# Shaping a nanobody against a Comamonas helix-turn-helix protein

Target, a helix-turn-helix protein from an unclassified Comamonas, or possibly one domain of it: MQEKVAEKAAPTEKKTVGTPDRARIKRLVDAAAGKCHGGFRQLADVMEVHPQLISNWRNGLKTPSPEAQADLAQIAGQNALVAGLMAMIEKTDGNRKKRLQSAYRDWSAKAAANLEKMTSV

Starting nanobody: EVQLVESGGGLVQAGGSLRLFCAASGFTVSDYEIAWLRQAPGKRREWVALILPDGTTSYADSVKDRFTISRDNAKNTVSLQMNSLKPEDTAIYFCARLTSGGGVLWGQGTQVTVSS

Structure prediction before any mutation:
């Protein structure tokens, strides 16, 4: 019987369960704002949120929901689905977290297969 | 400007090891899905390994247990450790960053040649 080796997920030692990665979120907000010519002010307008909420997310005073993180990622040119899933995984624990991590792993294999089907040149 | 640059390719004997590096500039590698692909002469480009923002990794069956993708956030690099190399691993190896909307940022590629 071959030993099942689960690929390492994000380190468990970095934070308590459910603690958001403040540095990643700050980078995400900054990346989204960088796609907006009007910076954080325009980002708030685009997301239809109060500008103070953008500041609170950036400074770690509030944590954007998984939906907001997906929206920020889409604006930033990152993968919105991955960002949303990562945010959900980060926010949960136990068997739900394990199932979401498995879904992420499975999705990654399919995403890589799609790269094989892109034009070779 | 955003850019990926591969390095570390070369000539190695079958059974040997080689480590490839993918250096990123203009973006943070841990925010994106980063993949290694390879293309042998006369063959289609094939996926080799993938690392996701949370550190989750996936591998093609042909390289599983022989290749390891990893990320060094301090150096903003992704690497591919290739062990137990075979002549059929001979290819140009590319790193790639996936983006929303279907775009892919490609590196220039680095040649790996495994002699028997």
């Amino acid at each position: 019987m071959q030993e099942k080796v689960a690929e390492k997920a994000a380190p468990t030692e970095k934070k308590t369960v459910g603690t958001p990665d403040r540095a990643r979120i700050k980078r995400l907000v900054d990346a989204a704002a960088g796609k907006c010519h009007g910076g954080f002010r325009q980002l708030a307008d685009v997301m239809e949120v109060h500008p103070q909420l953008i500041s609170n997310w950036r400074n770690g005073l509030k944590t954007p929901s998984p939906e907001a993180q997906a929206d920020l990622a889409q604006i930033a040119g990152q993968n919105a689905l991955v960002a949303g899933l990562m945010a959900m995984i980060e926010k949960t624990d136990g068997n739900r977290k394990k199932r979401l991590q498995s879904a992420y792993r499975d999705w990654s294999a399919k995403a890589a297969a799609n790269l094989e089907k892109m034009t070779s040149v | 400007e955003v850019q990926l640059v591969e390095s570390g390719g070369g000539l190695v004997q079958a059974g040997g090891s080689l480590r490839l590096f993918c250096a990123a500039s203009g973006f943070t590698v841990s925010d994106y899905e980063i993949a290694w692909l390879r293309q042998a002469p006369g063959k289609r480009r094939e996926w080799v390994a993938l690392i996701l923002p949370d550190g989750t990794t996936s591998y093609a069956d042909s390289v599983k247990d022989r290749f390891t993708i990893s990320r060094d956030n301090a150096k903003n690099t992704v690497s591919l450790q290739m062990n137990s190399l075979k002549p059929e691993d001979t290819a140009i190896y590319f790193c790639a960053r996936l983006t929303s909307g279907g775009g892919v940022l490609w590196g220039q590629g680095t040649q790996v040649t495994v002699s028997s």

Numbering is sequential along each chain rather than by an antibody scheme, and residues are the nanobody's unless labelled as target residues. At the start, the CDR1 loop meets target R27, Q78 and V82. CDR2 lies against target M86 and the helix carrying target Y104, R105 and S108. CDR3 reaches the target's G77–N79 loop and, alongside framework L37, target L115.

All structures and binding outcomes here are computed, and none is measured. Each variant is built on the best design so far, the incumbent, and compared with it.

## Polar positions in the three loops

Problem 1. D31H replaces an aspartate that forms a salt bridge with target R27. G55N alters a residue with no steady contact, and T57N one that grazes target R105. Is this variant predicted to bind more strongly?

Solution. No, it is predicted to be far weaker. No reliable pose emerges. Losing the salt bridge is a plausible cause, but the three changes cannot be separated.

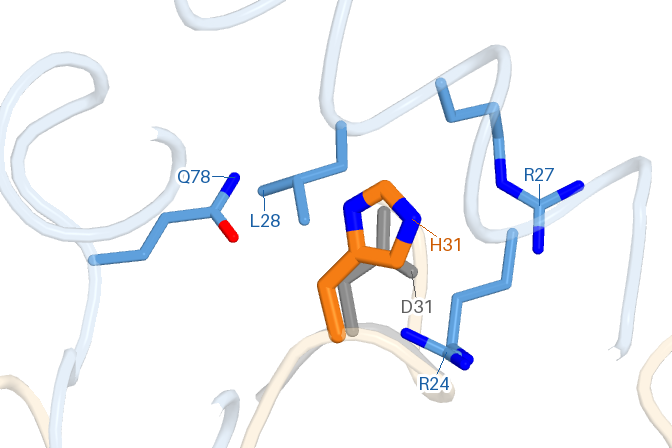
D31H near target R24 and R27, with the old side chain gray, the new one orange and target residues blue. The close-ups each come from a single predicted structure, whose polar contacts are dashed; a bond that most other predictions lack is treated as absent in the text.

Problem 2. G55R and Y59D alter residues without steady contacts, while S58K replaces a serine that brushes target R105 and A109. Is the combination a predicted upgrade?

Solution. No, more of a sidegrade, so the incumbent stays. K58 rests against target A109, while V104 loses target M118. R55 and D59 remain unengaged, which may explain why their charges are tolerated.

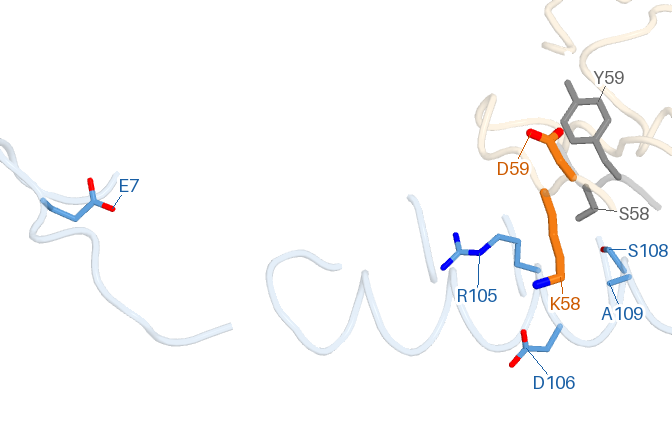
S58K and Y59D near target R105 and A109.

Problem 3. S100 hydrogen-bonds to the backbone of target G77 and Q78 and lies against target Q78 and N79. Determine whether S100E retains, exceeds or falls short of the incumbent's predicted binding.

Solution. It falls short, and its placement is uncertain. A long, charged glutamate probably fits poorly so close to the target backbone.

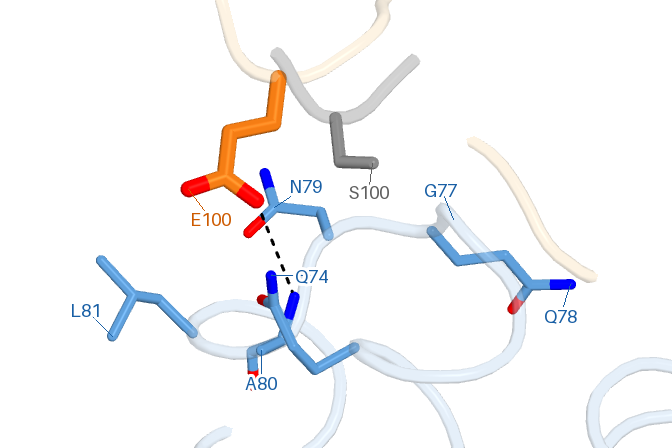
S100E beside target G77, Q78 and N79.

Problem 4. D31T, alone, replaces the salt-bridge partner of target R27. In predicted binding, is it an improvement or a regression?

Solution. A large regression, with no dependable pose. Neutral threonine cannot pair charges with arginine, so the acid at position 31 appears to be an anchor.

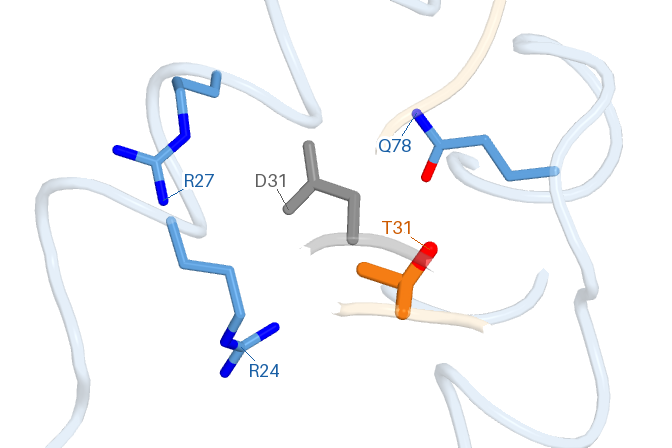
D31T near target R24, R27 and Q78.

Problem 5. E33D shortens an acidic side chain that touches target V82. Would dropping it from the panel mean missing a better binder?

Solution. No, predicted binding declines in this incumbent. The pose is unresolved, so contacts cannot explain why.

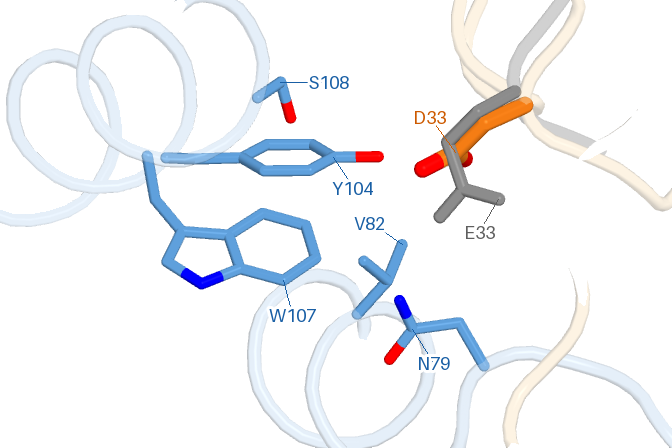
E33D among target V82, Y104 and S108.

## Around target Y104 and S108

Problem 6. T28N, L52E and L98V replace residues that contact target R27, Y104 and L115, respectively. Is this variant a stronger binder in the model?

Solution. No, it is modelled as far weaker and cannot be placed with confidence. Putting a charge where leucine meets an aromatic ring may be costly, though the other changes could contribute.

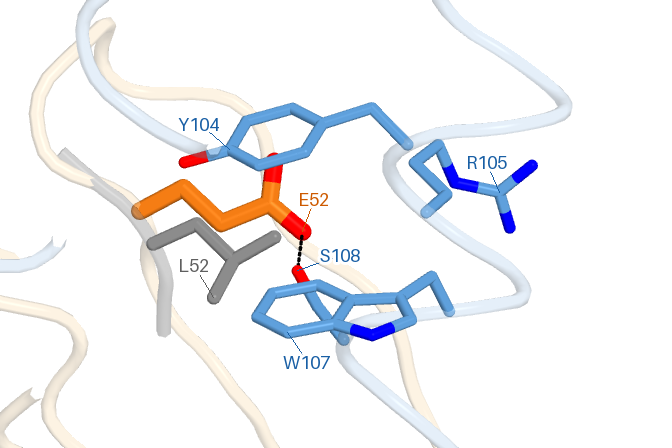
L52E near target Y104, R105 and S108.

Problem 7. L52I reshapes the side chain against target Y104. S58A trims a serine grazing target R105 and A109, and S100G removes the serine that bonds to the backbone of target G77 and Q78. Is this a predicted upgrade?

Solution. Yes, an upgrade, and all three changes carry forward. I52 keeps target Y104, A58 settles against target R105, and G100 only skims the loop. L50 gains target A109, and L98 gains target A112. Closer seating on the helix may outweigh the lost hydrogen bonds, but no single change can take the credit.

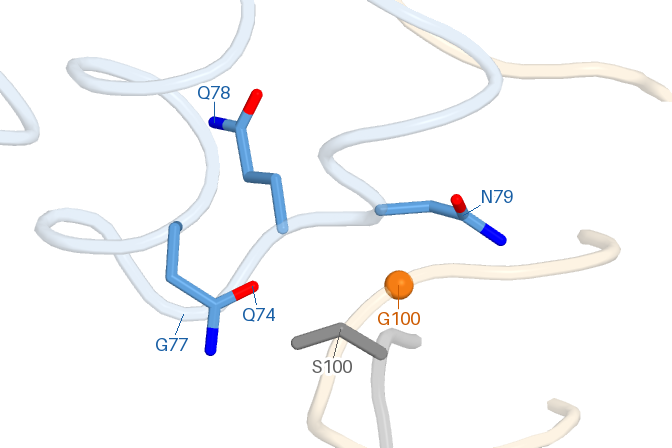
S100G beside target G77, Q78 and N79.

Problem 8. In the new incumbent, E33 touches and hydrogen-bonds to target Y104. Determine whether E33D now retains, exceeds or falls short of the incumbent's predicted binding.

Solution. It exceeds it and is kept. The pose shifts, and D33 hydrogen-bonds to both target Y104 and S108. T99 gains target V82, while W47 loses target A113. The shorter acid seems to suit this arrangement, although the same change hurts the starting design: a substitution's value depends on its surroundings.

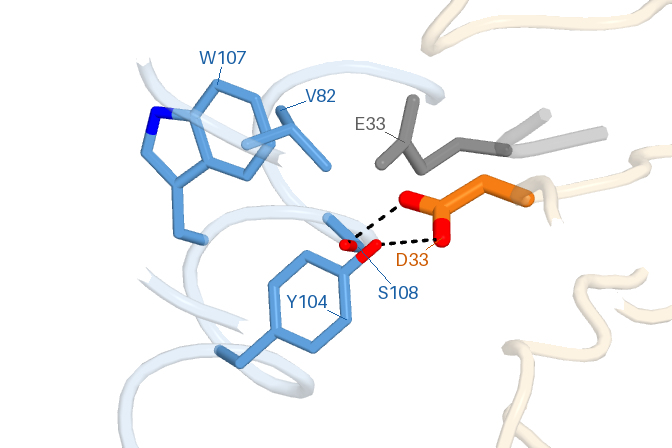
E33D among target Y104, W107 and S108.

Problem 9. T28N alters a contact with target R27, L50R replaces a leucine against target S108 and A109, and G101L enlarges a glycine skimming target G77–N79. Is this an improvement or a regression in predicted binding?

Solution. A large regression. Yet N28 and R50 keep the old contacts, L101 lies against the loop, and new hydrogen bonds join R50 to target S108 and T56 to target R105. The contacts do not explain the result, though burying arginine's charge could be a hidden cost.

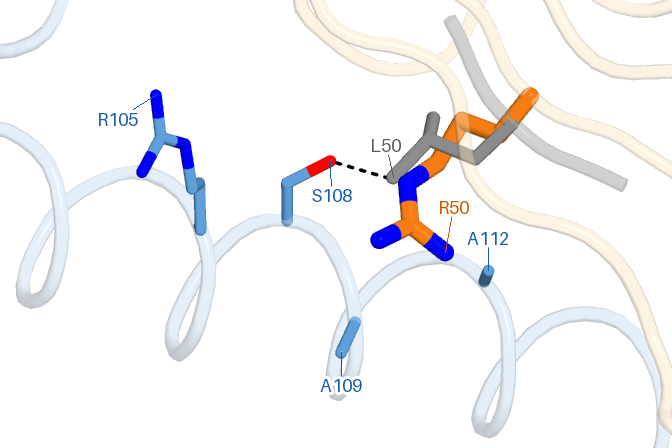
L50R near target R105, S108 and A109.

## Along the helix from target R105 to L115

Problem 10. T56D puts an acid where threonine rests against target R105. Would dropping it from the panel mean missing a better binder?

Solution. Yes, it is predicted to bind better and becomes the incumbent. D56 keeps the contact and adds a salt bridge with target R105, the likely source of the gain. Elsewhere, W47 regains target A113 and P53 loses target Y104.

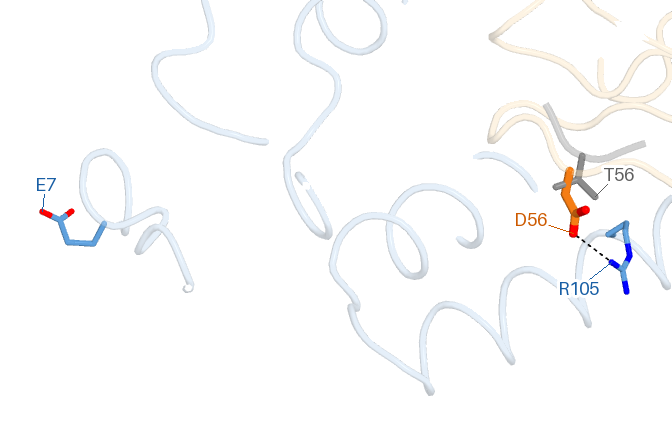
T56D near target R105 and E7.

Problem 11. L98M exchanges a leucine touching target A112 for a more flexible hydrophobic residue. Is this variant predicted to be a stronger binder?

Solution. No, it is expected to bind about as well, so L98 stays. M98 spans target A111, A112 and L115. Its wider reach may be offset by the cost of ordering a flexible chain.

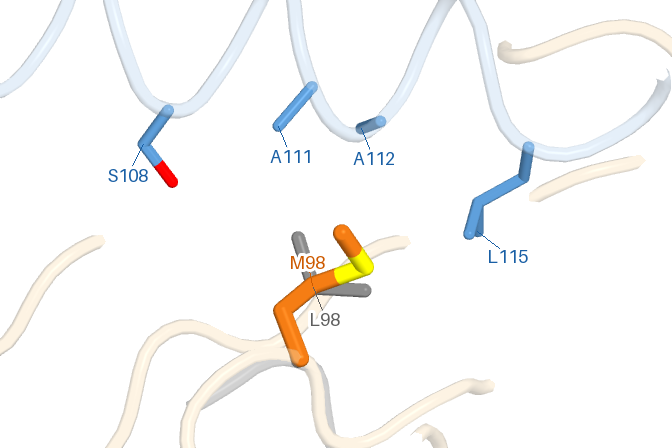
L98M beside target A111, A112 and L115.

Problem 12. D56W replaces the salt-bridge partner of target R105, and A58Y enlarges another residue touching that arginine. G101Y replaces a glycine now sharing a backbone hydrogen bond with target G77. Is this a predicted upgrade?

Solution. No, a steep downgrade. The pose shifts: W56 meets target P11 and R105, Y58 meets target A6, R105 and A109, and Y101 meets target G77 and Q78. Y58 also bonds to the target backbone, but the salt bridge is gone, W47 and L50 lose target A109, and D54 loses its hydrogen bond to target Q101. The bulky rings together probably unseat a better fit.

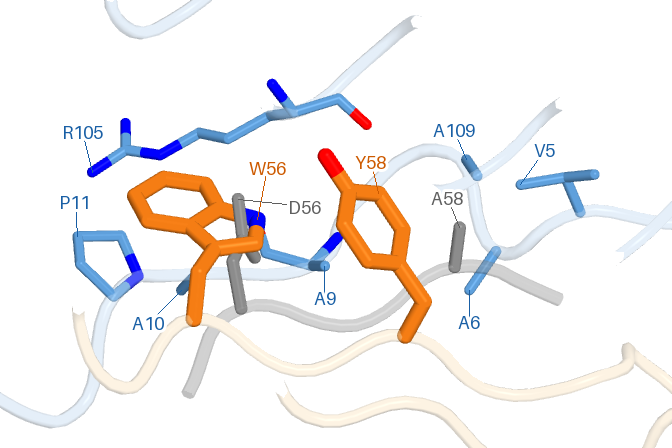
D56W and A58Y near target A6, P11, R105 and A109.

Problem 13. D33T replaces the acid bonded to target Y104 and S108. A58W and L98W enlarge residues against target R105 and A112, respectively. Determine whether this variant retains, exceeds or falls short of the incumbent's predicted binding.

Solution. It falls far short, without a trustworthy pose. Crowding by the tryptophans, loss of the acid's hydrogen bonds, or both could be responsible.

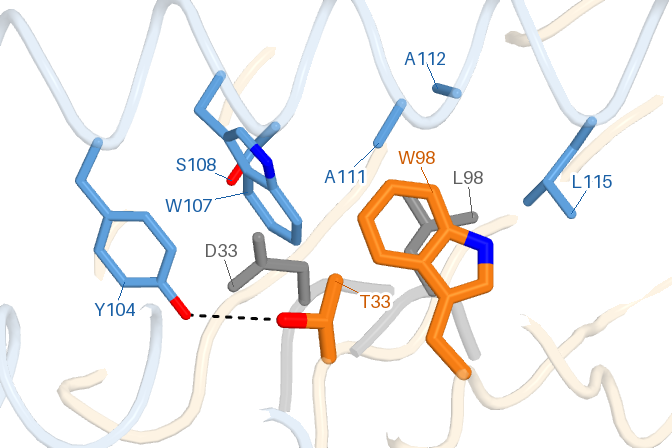
L98W and D33T near target Y104, S108, A112 and L115.

## CDR1, CDR2 and the facing helices

Problem 14. D31N neutralizes the partner of target R27, and D33N that of target Y104 and S108. Y32R replaces a tyrosine brushing target Q78. In predicted binding, is this an improvement or a regression?

Solution. A large regression, and the model finds no convincing placement. CDR1 loses two negative charges and gains a positive one, which probably suits the nearby target arginines poorly.

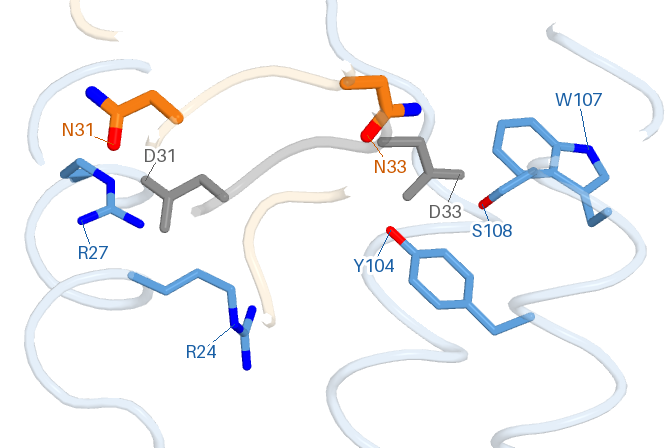
D33N and D31N near target R24, R27, Y104 and S108.

Problem 15. L50I moves the branch point of the side chain against target S108 and A109. Would dropping it from the panel mean missing a better binder?

Solution. No, predicted binding declines. I50 keeps both contacts and P53 regains target Y104, but D56 loses its packing against target R105, and G101 its backbone bond to target G77. Branching nearer the backbone may subtly disturb the fit elsewhere.

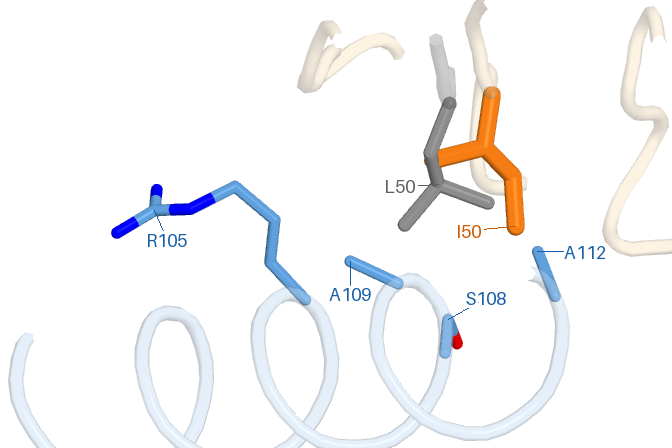
L50I beside target S108 and A109.

Problem 16. T28V alters a contact with target R27, D54F replaces an acid hydrogen-bonded to target Q101, and D56N neutralizes the salt-bridge partner of target R105. Is this variant predicted to bind more strongly?

Solution. Yes, it is modelled as stronger, and all three changes carry forward. V28 keeps target R27, while F54 nestles among target M86, I89, E90, Q101 and Y104. N56 touches target Q101 and R105, T57's backbone bonds to target R105, and P53 regains target Y104. Covering a largely hydrophobic patch plausibly outweighs losing the salt bridge and the hydrogen bonds from D54 and G101, although D54F is not tested alone.

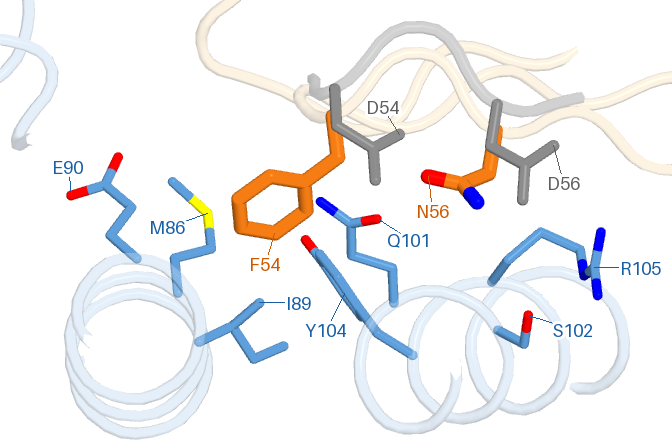
D54F and D56N among target M86, I89, Q101, Y104 and R105.

Problem 17. S30A alters a residue without steady contact, D33K reverses the charge facing target Y104 and S108, and L98V shortens the leucine against target A112. Is this a predicted upgrade?

Solution. No, a steep downgrade. A30 remains unengaged, and V98 touches target A111, A112 and L115. K33 bonds to target S108 but no longer to target Y104. P53, F54 and T99 lose target Y104, E90 and V82, respectively. The charge reversal is a likely contributor, though it is not isolated.

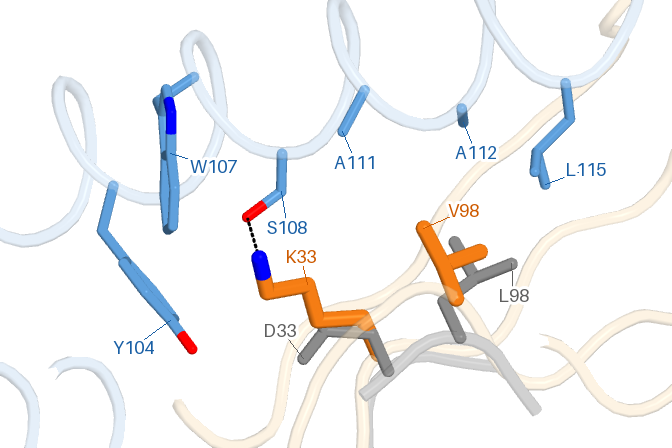
D33K and L98V near target Y104, S108, A112 and L115.

## The whole interface

The best design is variant 16, which carries T28V, E33D, L52I, D54F, T56N, S58A and S100G. It is predicted to bind far better than the start, with a confidently modelled interface.

Final sequence: EVQLVESGGGLVQAGGSLRLFCAASGFVVSDYDIAWLRQAPGKRREWVALIIPFGNTAYADSVKDRFTISRDNAKNTVSLQMNSLKPEDTAIYFCARLTGGGGVLWGQGTQVTVSS

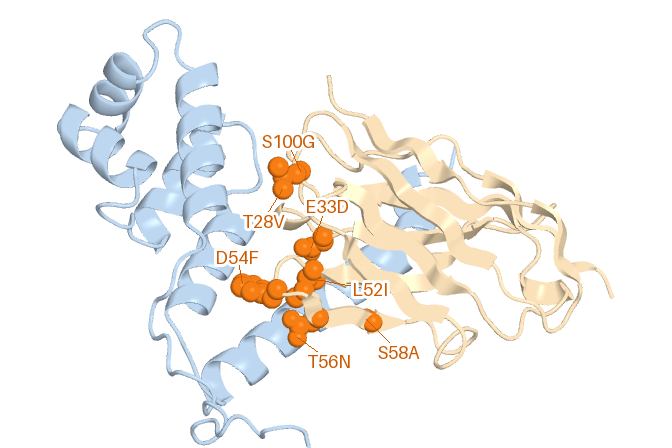
The final complex, with the target pale blue, the nanobody pale orange and side chains that differ from the start as orange spheres.

The predictions favor two acids in CDR1: D31 paired with target R27 and, once I52, A58 and G100 are present, D33 bonded to target Y104 and S108. In CDR2 they favor hydrophobic packing from L50, I52, P53 and F54, with the ring reaching target M86 and I89. Beside target R105, they favor a compact A58 and aspartate at 56, or asparagine in company with V28 and F54. Leucine or methionine at 98 suits target A112, while framework L37, W47 and W106, with V104, cover the helix out to target L115.

The predictions argue against removing D31, placing glutamate at 100, or swapping L50 for isoleucine. On the less direct evidence of combined changes, they also disfavor losing the acid at 33, adding charge at 50 or 52, and crowding positions 56, 58, 98 and 101 with large aromatic side chains.